User: The target is the carboxypeptidase regulatory-like domain-containing protein from Winogradskyella.

Target sequence: MKLLFKFFLIPCFLTTVLSCEVHLEDNTRILVEGIIKDQDNMPVPDAKVSVHTRRSNFSGGENPYLLGEGYSASDGTFSVTSFYDKDEDFAIEIALNESYSTYVYKSNTLNFTPIDLTFNLETITLRKLANFNYNIVKTSSASSAITYSFRYVEGFCLEYFEGGTLNELQSVCYQERFISKTLNDDNPDYEWLLQVPIGEVVEFTYSINDEPEITEFITINESSYDFTFNY

Starting minibinder sequence: FADQPLERRFRVRVRAPGRNLVARLEVRLRPGPDGPVAEERIFFHDPDDDDPDDPLDVISSRTPVRSEEDFEAVVLRFLNVLEHHYR

In silico complex, binder last:
Amino acid sequence: MKLLFKFFLIPCFLTTVLSCEVHLEDNTRILVEGIIKDQDNMPVPDAKVSVHTRRSNFSGGENPYLLGEGYSASDGTFSVTSFYDKDEDFAIEIALNESYSTYVYKSNTLNFTPIDLTFNLETITLRKLANFNYNIVKTSSASSAITYSFRYVEGFCLEYFEGGTLNELQSVCYQERFISKTLNDDNPDYEWLLQVPIGEVVEFTYSINDEPEITEFITINESSYDFTFNY
Amino acid sequence: FADQPLERRFRVRVRAPGRNLVARLEVRLRPGPDGPVAEERIFFHDPDDDDPDDPLDVISSRTPVRSEEDFEAVVLRFLNVLEHHYR
Repeated sequence: MKLLFKFFLIPCFLTTVLSCEVHLEDNTRILVEGIIKDQDNMPVPDAKVSVHTRRSNFSGGENPYLLGEGYSASDGTFSVTSFYDKDEDFAIEIALNESYSTYVYKSNTLNFTPIDLTFNLETITLRKLANFNYNIVKTSSASSAITYSFRYVEGFCLEYFEGGTLNELQSVCYQERFISKTLNDDNPDYEWLLQVPIGEVVEFTYSINDEPEITEFITINESSYDFTFNY
Repeated sequence: FADQPLERRFRVRVRAPGRNLVARLEVRLRPGPDGPVAEERIFFHDPDDDDPDDPLDVISSRTPVRSEEDFEAVVLRFLNVLEHHYR
């Protein structure tokens, strides 16, 4: 028993000494920096800059957890210290509120370490959004149907980087979208809210009772719109 | 490649400003004027209407694709938009 105790203590002591040399999980810090401006090149203060890993996708997966967080200054600059885990999904999300677009820098950290442990995003644009509430309403007494669509720009930007290089196919910024519906006597009315970057144009296209399509253009230069179309 | 019946479909609950919705999402390989495209569509409806007659139809994109790898990249992009934009 005393001999086994001595042999056990010697390996434990050597293991303790070797533990001082054994790789512990690296407690790496990174810096995320840049400047946030709106579409008029004005600084966006108080925007939240958050760093997450392991975003769950909607087919399953892990819940994200926060690696770092900070806020843009009055001049729009930000400097956020974050943990860095290799070989995981990685996202830097920049957002202020519902009146601004959201930006996401998305990547996988597999075999990638940024130069000087710094993600320099340079200038990030958060665009001001307008609320475009539309109403298509049947007011005629005759039997009628309408097919309509809106072409608009989505107030969202996600850039996917692979080894520090932009992957355009996996990225999408301010994507053009088409929303459409058919209404008739059985389902006559519809209301929906679009959020559209200020400075964009919304296209409204419609056909009543299979008549030729008519297109109208709405320039978005205010923060709120109530659009009503009667058929 | 161009004649393959590639399709991915998903059904999720999403939050939009001021409402809860169900989204059916589709990515389909479709013919296009300059070769095959991945067409991304979203169908929104109320969570209480499991079989809606008339969902809101949103076409998000038609993206040129050259291979099944490109098509899956568009699917992953669409999932990222859902995760970060419609959560």

Model: Every structure and binding effect discussed here is computed rather than measured.

User: The binder's F78, in its helix, has no steady contact with the target. Does F78E impair binding?

Model: No, it is predicted to improve binding. E78 forms a salt bridge with the target's R177, which probably explains the gain, since phenylalanine has no charge to pair with arginine. Elsewhere, the binder's L56 and D57 gain hydrogen bonds to target Y190, while its R19 and L21 lose touch with target W192. F78E becomes the running best.

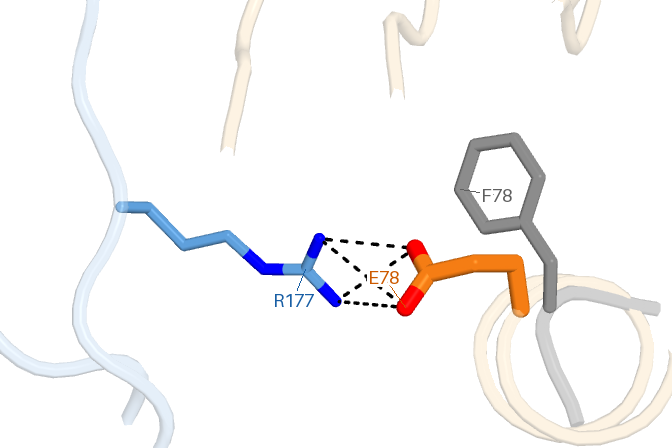
F78E beside target R177, with the old side chain in gray, the new one in orange and target residues in blue. Throughout, dashed lines are the polar contacts of just the one model drawn; the description keeps to bonds found in a majority of the models.

User: In the binder's helix, A73 rests against target L169. Does A73Y help or hurt?

Model: Neither, according to the prediction. The tyrosine touches both L169 and Q170 of the target, but the added contact seems to be worth little. The running best keeps A73.

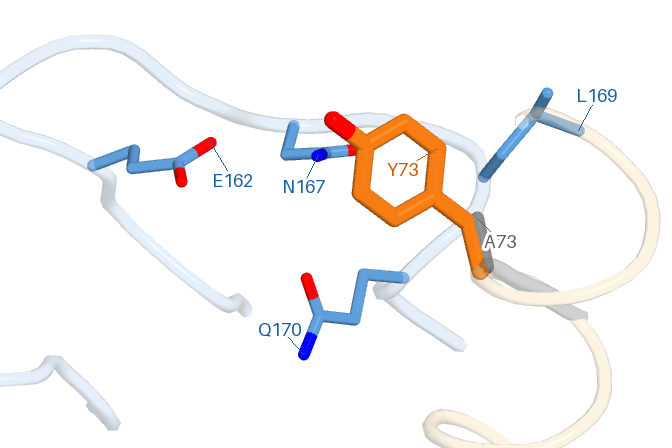
A73Y with target residues E162, N167, L169 and Q170.

User: I59, in the binder's fourth strand, lies against target I179. How's binding affected by I59E?

Model: Negatively, in the model. E59 still touches target I179 and adds a hydrogen bond to target Y152, but it sits close to the target's E154. Repulsion between like charges and the loss of a compact hydrophobic side chain may outweigh the new bond. I59 stays.

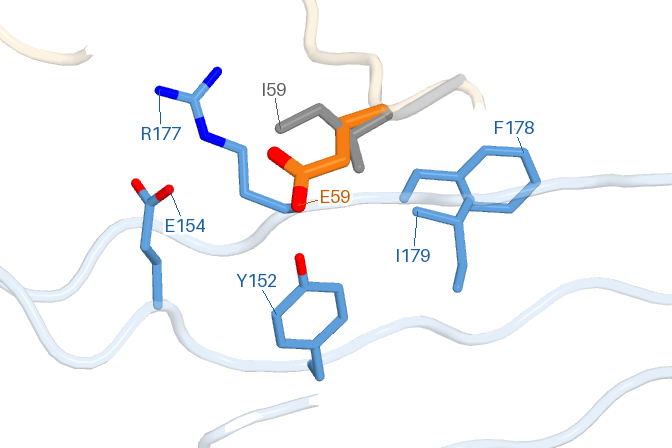
I59E among target residues Y152, E154, R177 and I179.

User: R87, at the binder's C-terminal tip, makes no lasting contact with the target. Does R87A weaken binding?

Model: No, predicted binding looks unaffected. Alanine makes no lasting contact either, so there is probably little to gain or lose. The mutation is not carried forward.

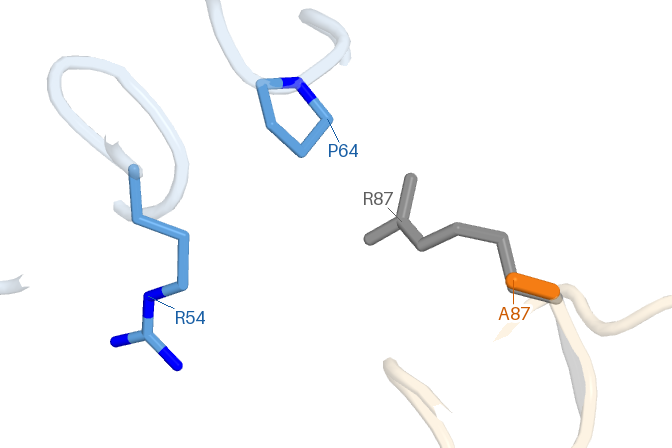
R87A with target residues R54 and P64.

User: D57, in the binder's fourth strand, touches target I179, Y190 and W192 and hydrogen-bonds to that tyrosine. Explain what D57F does to binding.

Model: It enhances predicted binding. F57 gives up the hydrogen bond but meets the same residues, a hydrophobic and aromatic patch that probably suits a phenyl ring better than a carboxylate. Nearby, the binder's V58 gains a backbone hydrogen bond with target S180, and the backbone of its P55 bonds to target K181. The running best is now F78E+D57F.

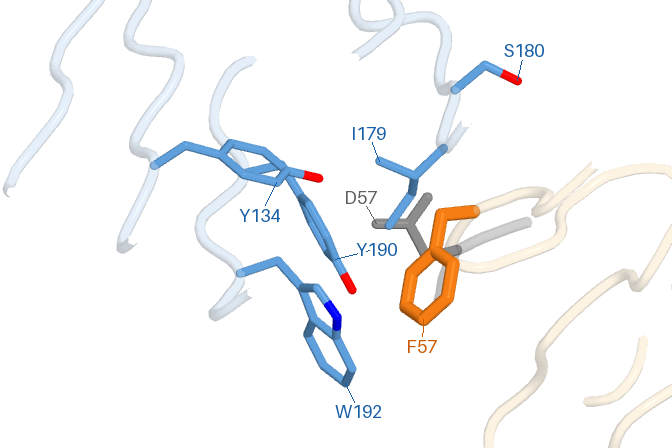
D57F with target residues I179, S180, Y190 and W192.

User: The binder's F57 now lies against target I179, Y190 and W192. Should F57L go into the affinity-maturation round?

Model: No; it seems to undermine binding in the prediction. Leucine reaches the same residues, though the backbone bond from binder P55 to target K181 is lost and one from binder L56 to target Y190 returns. With aspartate and leucine both ranking below phenylalanine, the patch likely prefers a broad, flat ring to hydrophobicity alone. F57 stays.

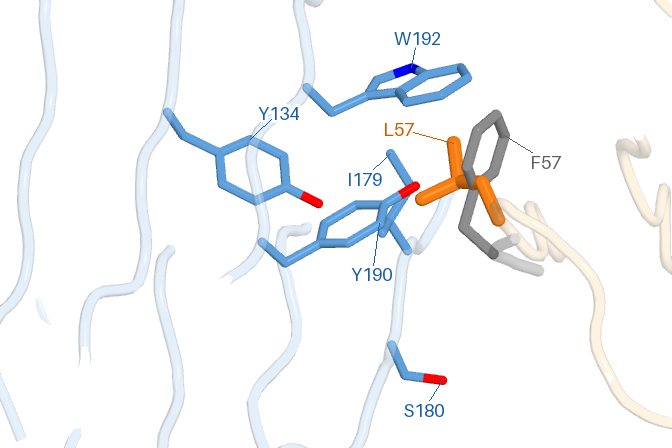
F57L with target residues I179, Y190 and W192.

User: H84, in the binder's helix, contacts target V104, K106, F156 and L158, with a hydrogen bond to the lysine. Does H84M impair binding?

Model: No; modelled binding is left intact. Methionine loses target K106 but keeps the hydrophobic contacts and reaches target R55. That suggests the hydrogen bond is dispensable, or that the new packing offsets it. The running best keeps H84.

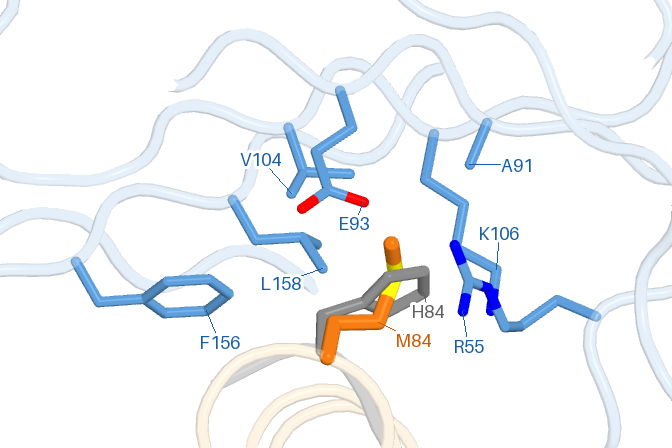
H84M among target residues R55, V104, K106, F156 and L158.

User: The binder's L76, also in the helix, touches target Q170. Does L76E help or hurt?

Model: Neither, as predicted here. Glutamate lies against target Q170 too, and this polar neighbor appears to have no particular need for a hydrophobic partner. L76 stays.

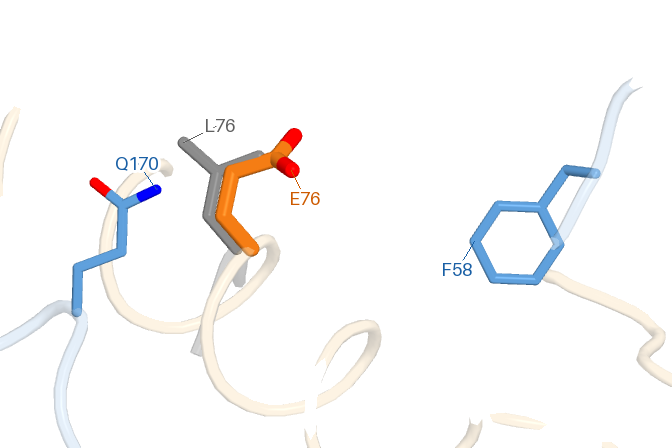
L76E with target residues F58 and Q170.

User: H85, at the end of the binder's helix, sits against target E154 and F156. How's binding affected by H85Y?

Model: It isn't, really, in the model. Tyrosine keeps the same neighbors, so one ring seems able to stand in for the other. The running best is unchanged.

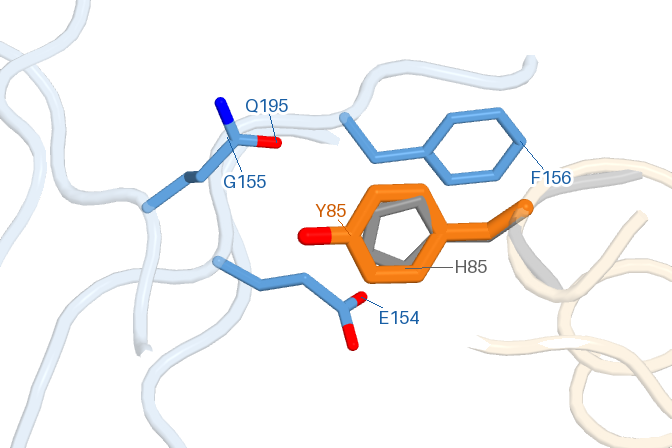
H85Y with target residues E154, G155 and F156.

User: Back at the binder's H84, which touches target V104, F156 and L158 and bonds to K106, does H84Q weaken binding?

Model: No, computed binding looks unaffected. Glutamine retains the contacts with target V104, F156 and L158 while letting go of K106. As with methionine, covering the hydrophobic surface may be enough. H84 stays.

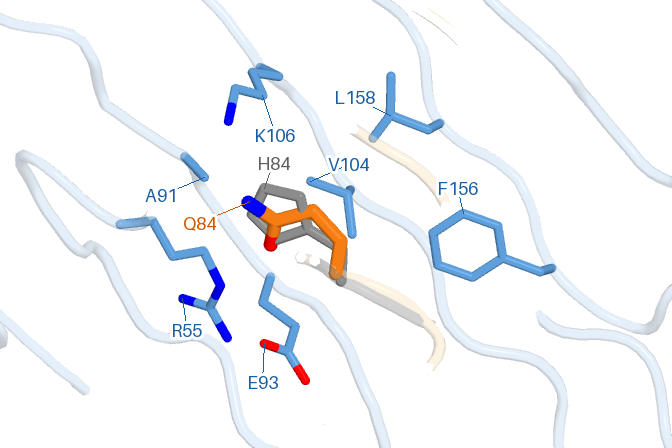
H84Q among target residues V104, K106, F156 and L158.

User: In the running best, the binder's strand residue I59 lies against target R177 and I179. Explain what I59W does to binding.

Model: It is predicted to impair binding severely. Tryptophan hydrogen-bonds to target Y152 and touches E154 and R177, but no longer meets I179, and the binder's F57 loses contact with target Y190. The bulky ring probably disturbs how the strand sits. Both glutamate and tryptophan bond to target Y152 and fare worse, which suggests that isoleucine's fit matters more than that bond. I59 stays.

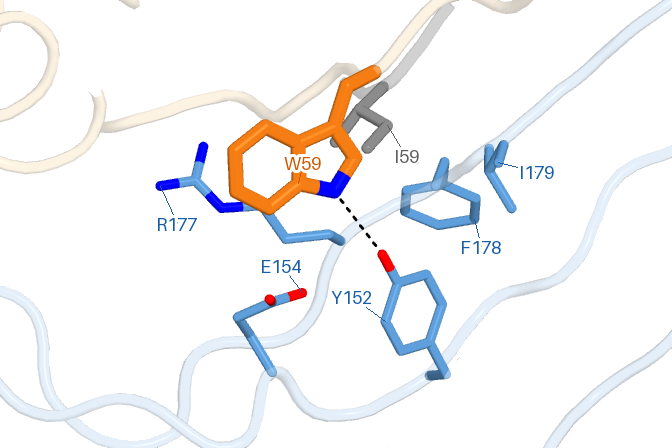
I59W among target residues Y152, E154, R177 and I179.

User: E83, in the binder's helix, forms a salt bridge with target K106. Should E83S go into the affinity-maturation round?

Model: It's optional; predicted binding seems unaffected. Serine only grazes target R55 and K106, and the salt bridge is gone. That pairing may contribute little, perhaps because the lysine has other partners in the binder's N80 and H84. The running best keeps E83.

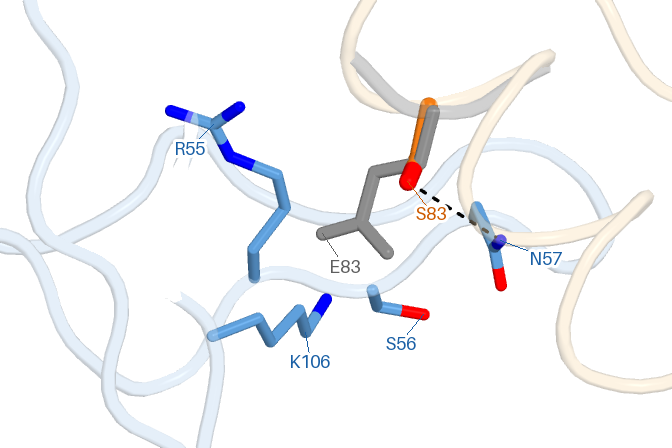
E83S with target residues R55, S56, N57 and K106.

User: The binder's helix residue N80 touches target K106 and L158 and hydrogen-bonds to the lysine. Does N80D impair binding?

Model: No; binding is expected to remain intact. Aspartate keeps those neighbors and forms a salt bridge with target K106, while the binder's H84 loses its hold on that lysine. One interaction may simply replace the other. N80 stays.

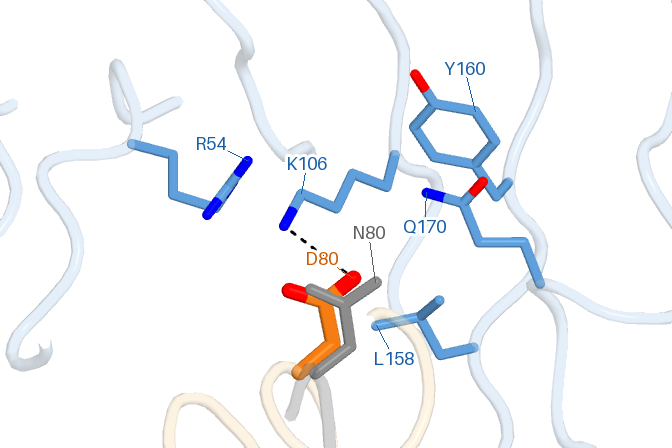
N80D with target residues K106, L158 and Y160.

User: E78, in the binder's helix, has a salt bridge to target R177. Does E78Y help or hurt?

Model: It hurts, and the predicted loss is large. Tyrosine hydrogen-bonds to target Q175, but the salt bridge disappears, as does the hydrogen bond from binder S61 to target R177. New hydrogen bonds from the binder's R77 and H85 do not make up for this. Since both phenylalanine and tyrosine rank below glutamate, the negative charge is likely what counts. E78 stays.

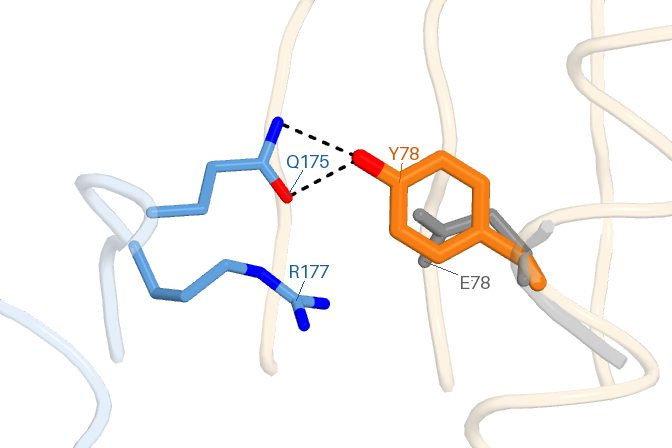
E78Y with target residues Q175 and R177.

User: F10, in the binder's first strand, has no stable contact with the target. How's binding affected by F10S?

Model: Hardly at all, in the prediction. Serine does not engage the target either, which probably explains the indifference. The running best keeps F10.

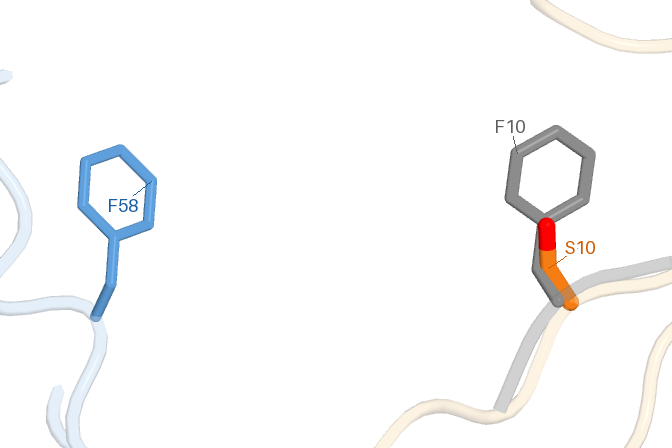
F10S with target residue F58.

User: Given the binder's H84 and its contacts with target V104, K106, F156 and L158, does H84N weaken binding?

Model: No, modelled binding looks unaffected. The shorter asparagine loses target V104 and K106, keeps F156 and L158, and hydrogen-bonds to target R54. Histidine, methionine, glutamine and asparagine all touch target F156 and L158, which may be why they perform alike. H84 stays.

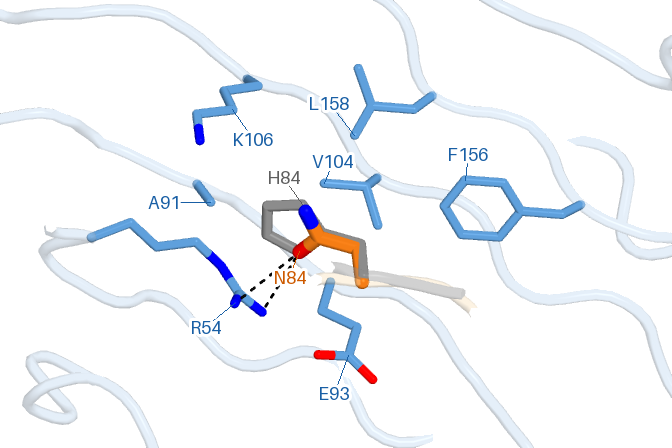
H84N among target residues R54, V104, K106, F156 and L158.

User: In the running best, the binder's helix residue A73 touches target L169 and Q170. Explain what A73V does to binding.

Model: It leaves predicted binding unchanged. Valine meets the same residues, and the binder's V74 gains contact with target L169. Alanine apparently supplies as much useful packing as valine here, and it stays.

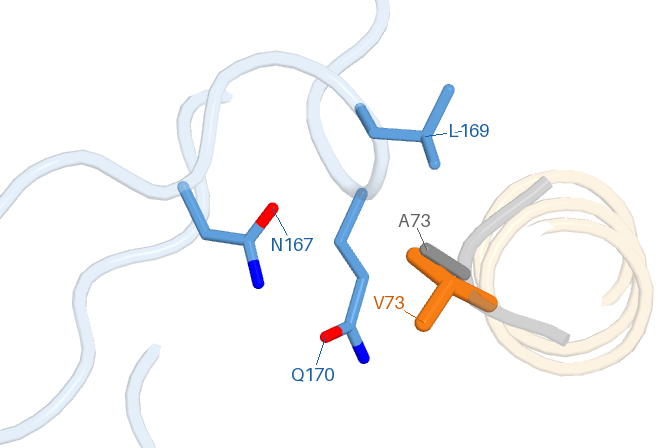
A73V with target residues N167, L169 and Q170.

User: At that same binder alanine, against target L169 and Q170, should A73H go into the affinity-maturation round?

Model: It's optional; binding seems unaffected in the model. Histidine keeps those contacts, and the binder's R77 now touches target L169. Alanine, valine, histidine and tyrosine all fit, so the position probably has room to spare and little reward for filling it. The running best keeps A73.

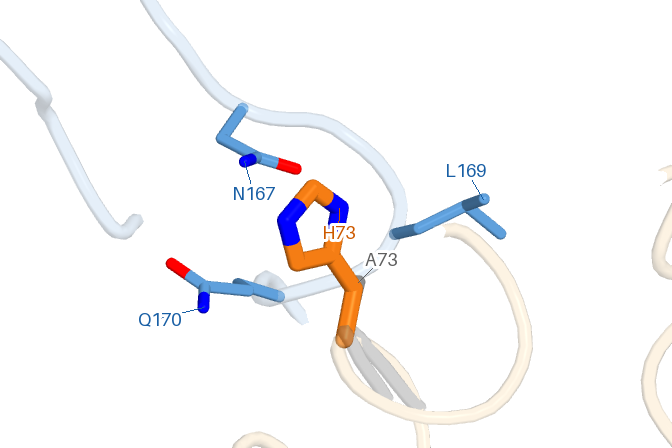
A73H with target residues N167, L169 and Q170.

User: Which variant is best overall?

Model: F78E+D57F, which is predicted to bind far better than the starting design and has a confidently modelled interface.

Its sequence: FADQPLERRFRVRVRAPGRNLVARLEVRLRPGPDGPVAEERIFFHDPDDDDPDDPLFVISSRTPVRSEEDFEAVVLRELNVLEHHYR

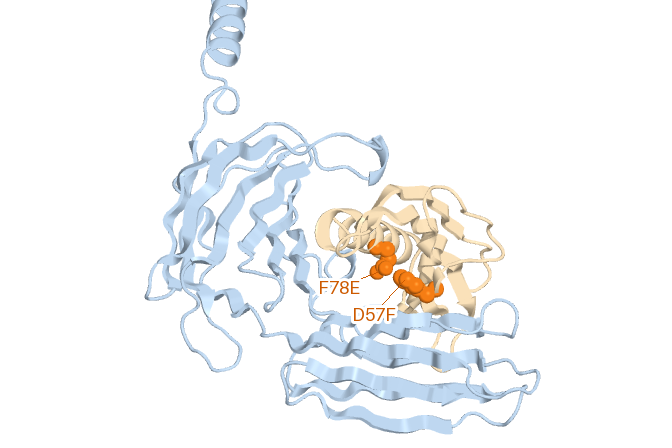
The whole F78E+D57F complex, with the target in pale blue, the binder in pale orange and the side chains that differ from the start as orange spheres.

User: What does this target want from a binder?

Model: The predictions favor a binder that pairs a strand with the target's own and lays a helix alongside. In the strand, binder V58 and S60 make backbone hydrogen bonds with target S180 and F178. Binder position 57 does best with an aromatic ring, phenylalanine, against target I179, Y190 and W192, and position 59 with a compact hydrophobic side chain, isoleucine, against target R177 and I179. In the binder's helix, position 78 favors a negative charge facing target R177.

Other helix positions are predicted to be more forgiving. Binder residues 73 and 76 cover the area around target L169 and Q170, residues 80, 83 and 84 surround target K106, and residues 84 and 85 lie on target F156. Each tolerates the single mutations tried without a clear gain, as do binder positions 10 and 87, which lack steady contacts.

The predictions argue against aspartate or leucine at binder position 57, glutamate or especially bulky tryptophan at 59, and an uncharged aromatic ring at 78. At these positions, they favor the right shape or charge over an added hydrogen bond.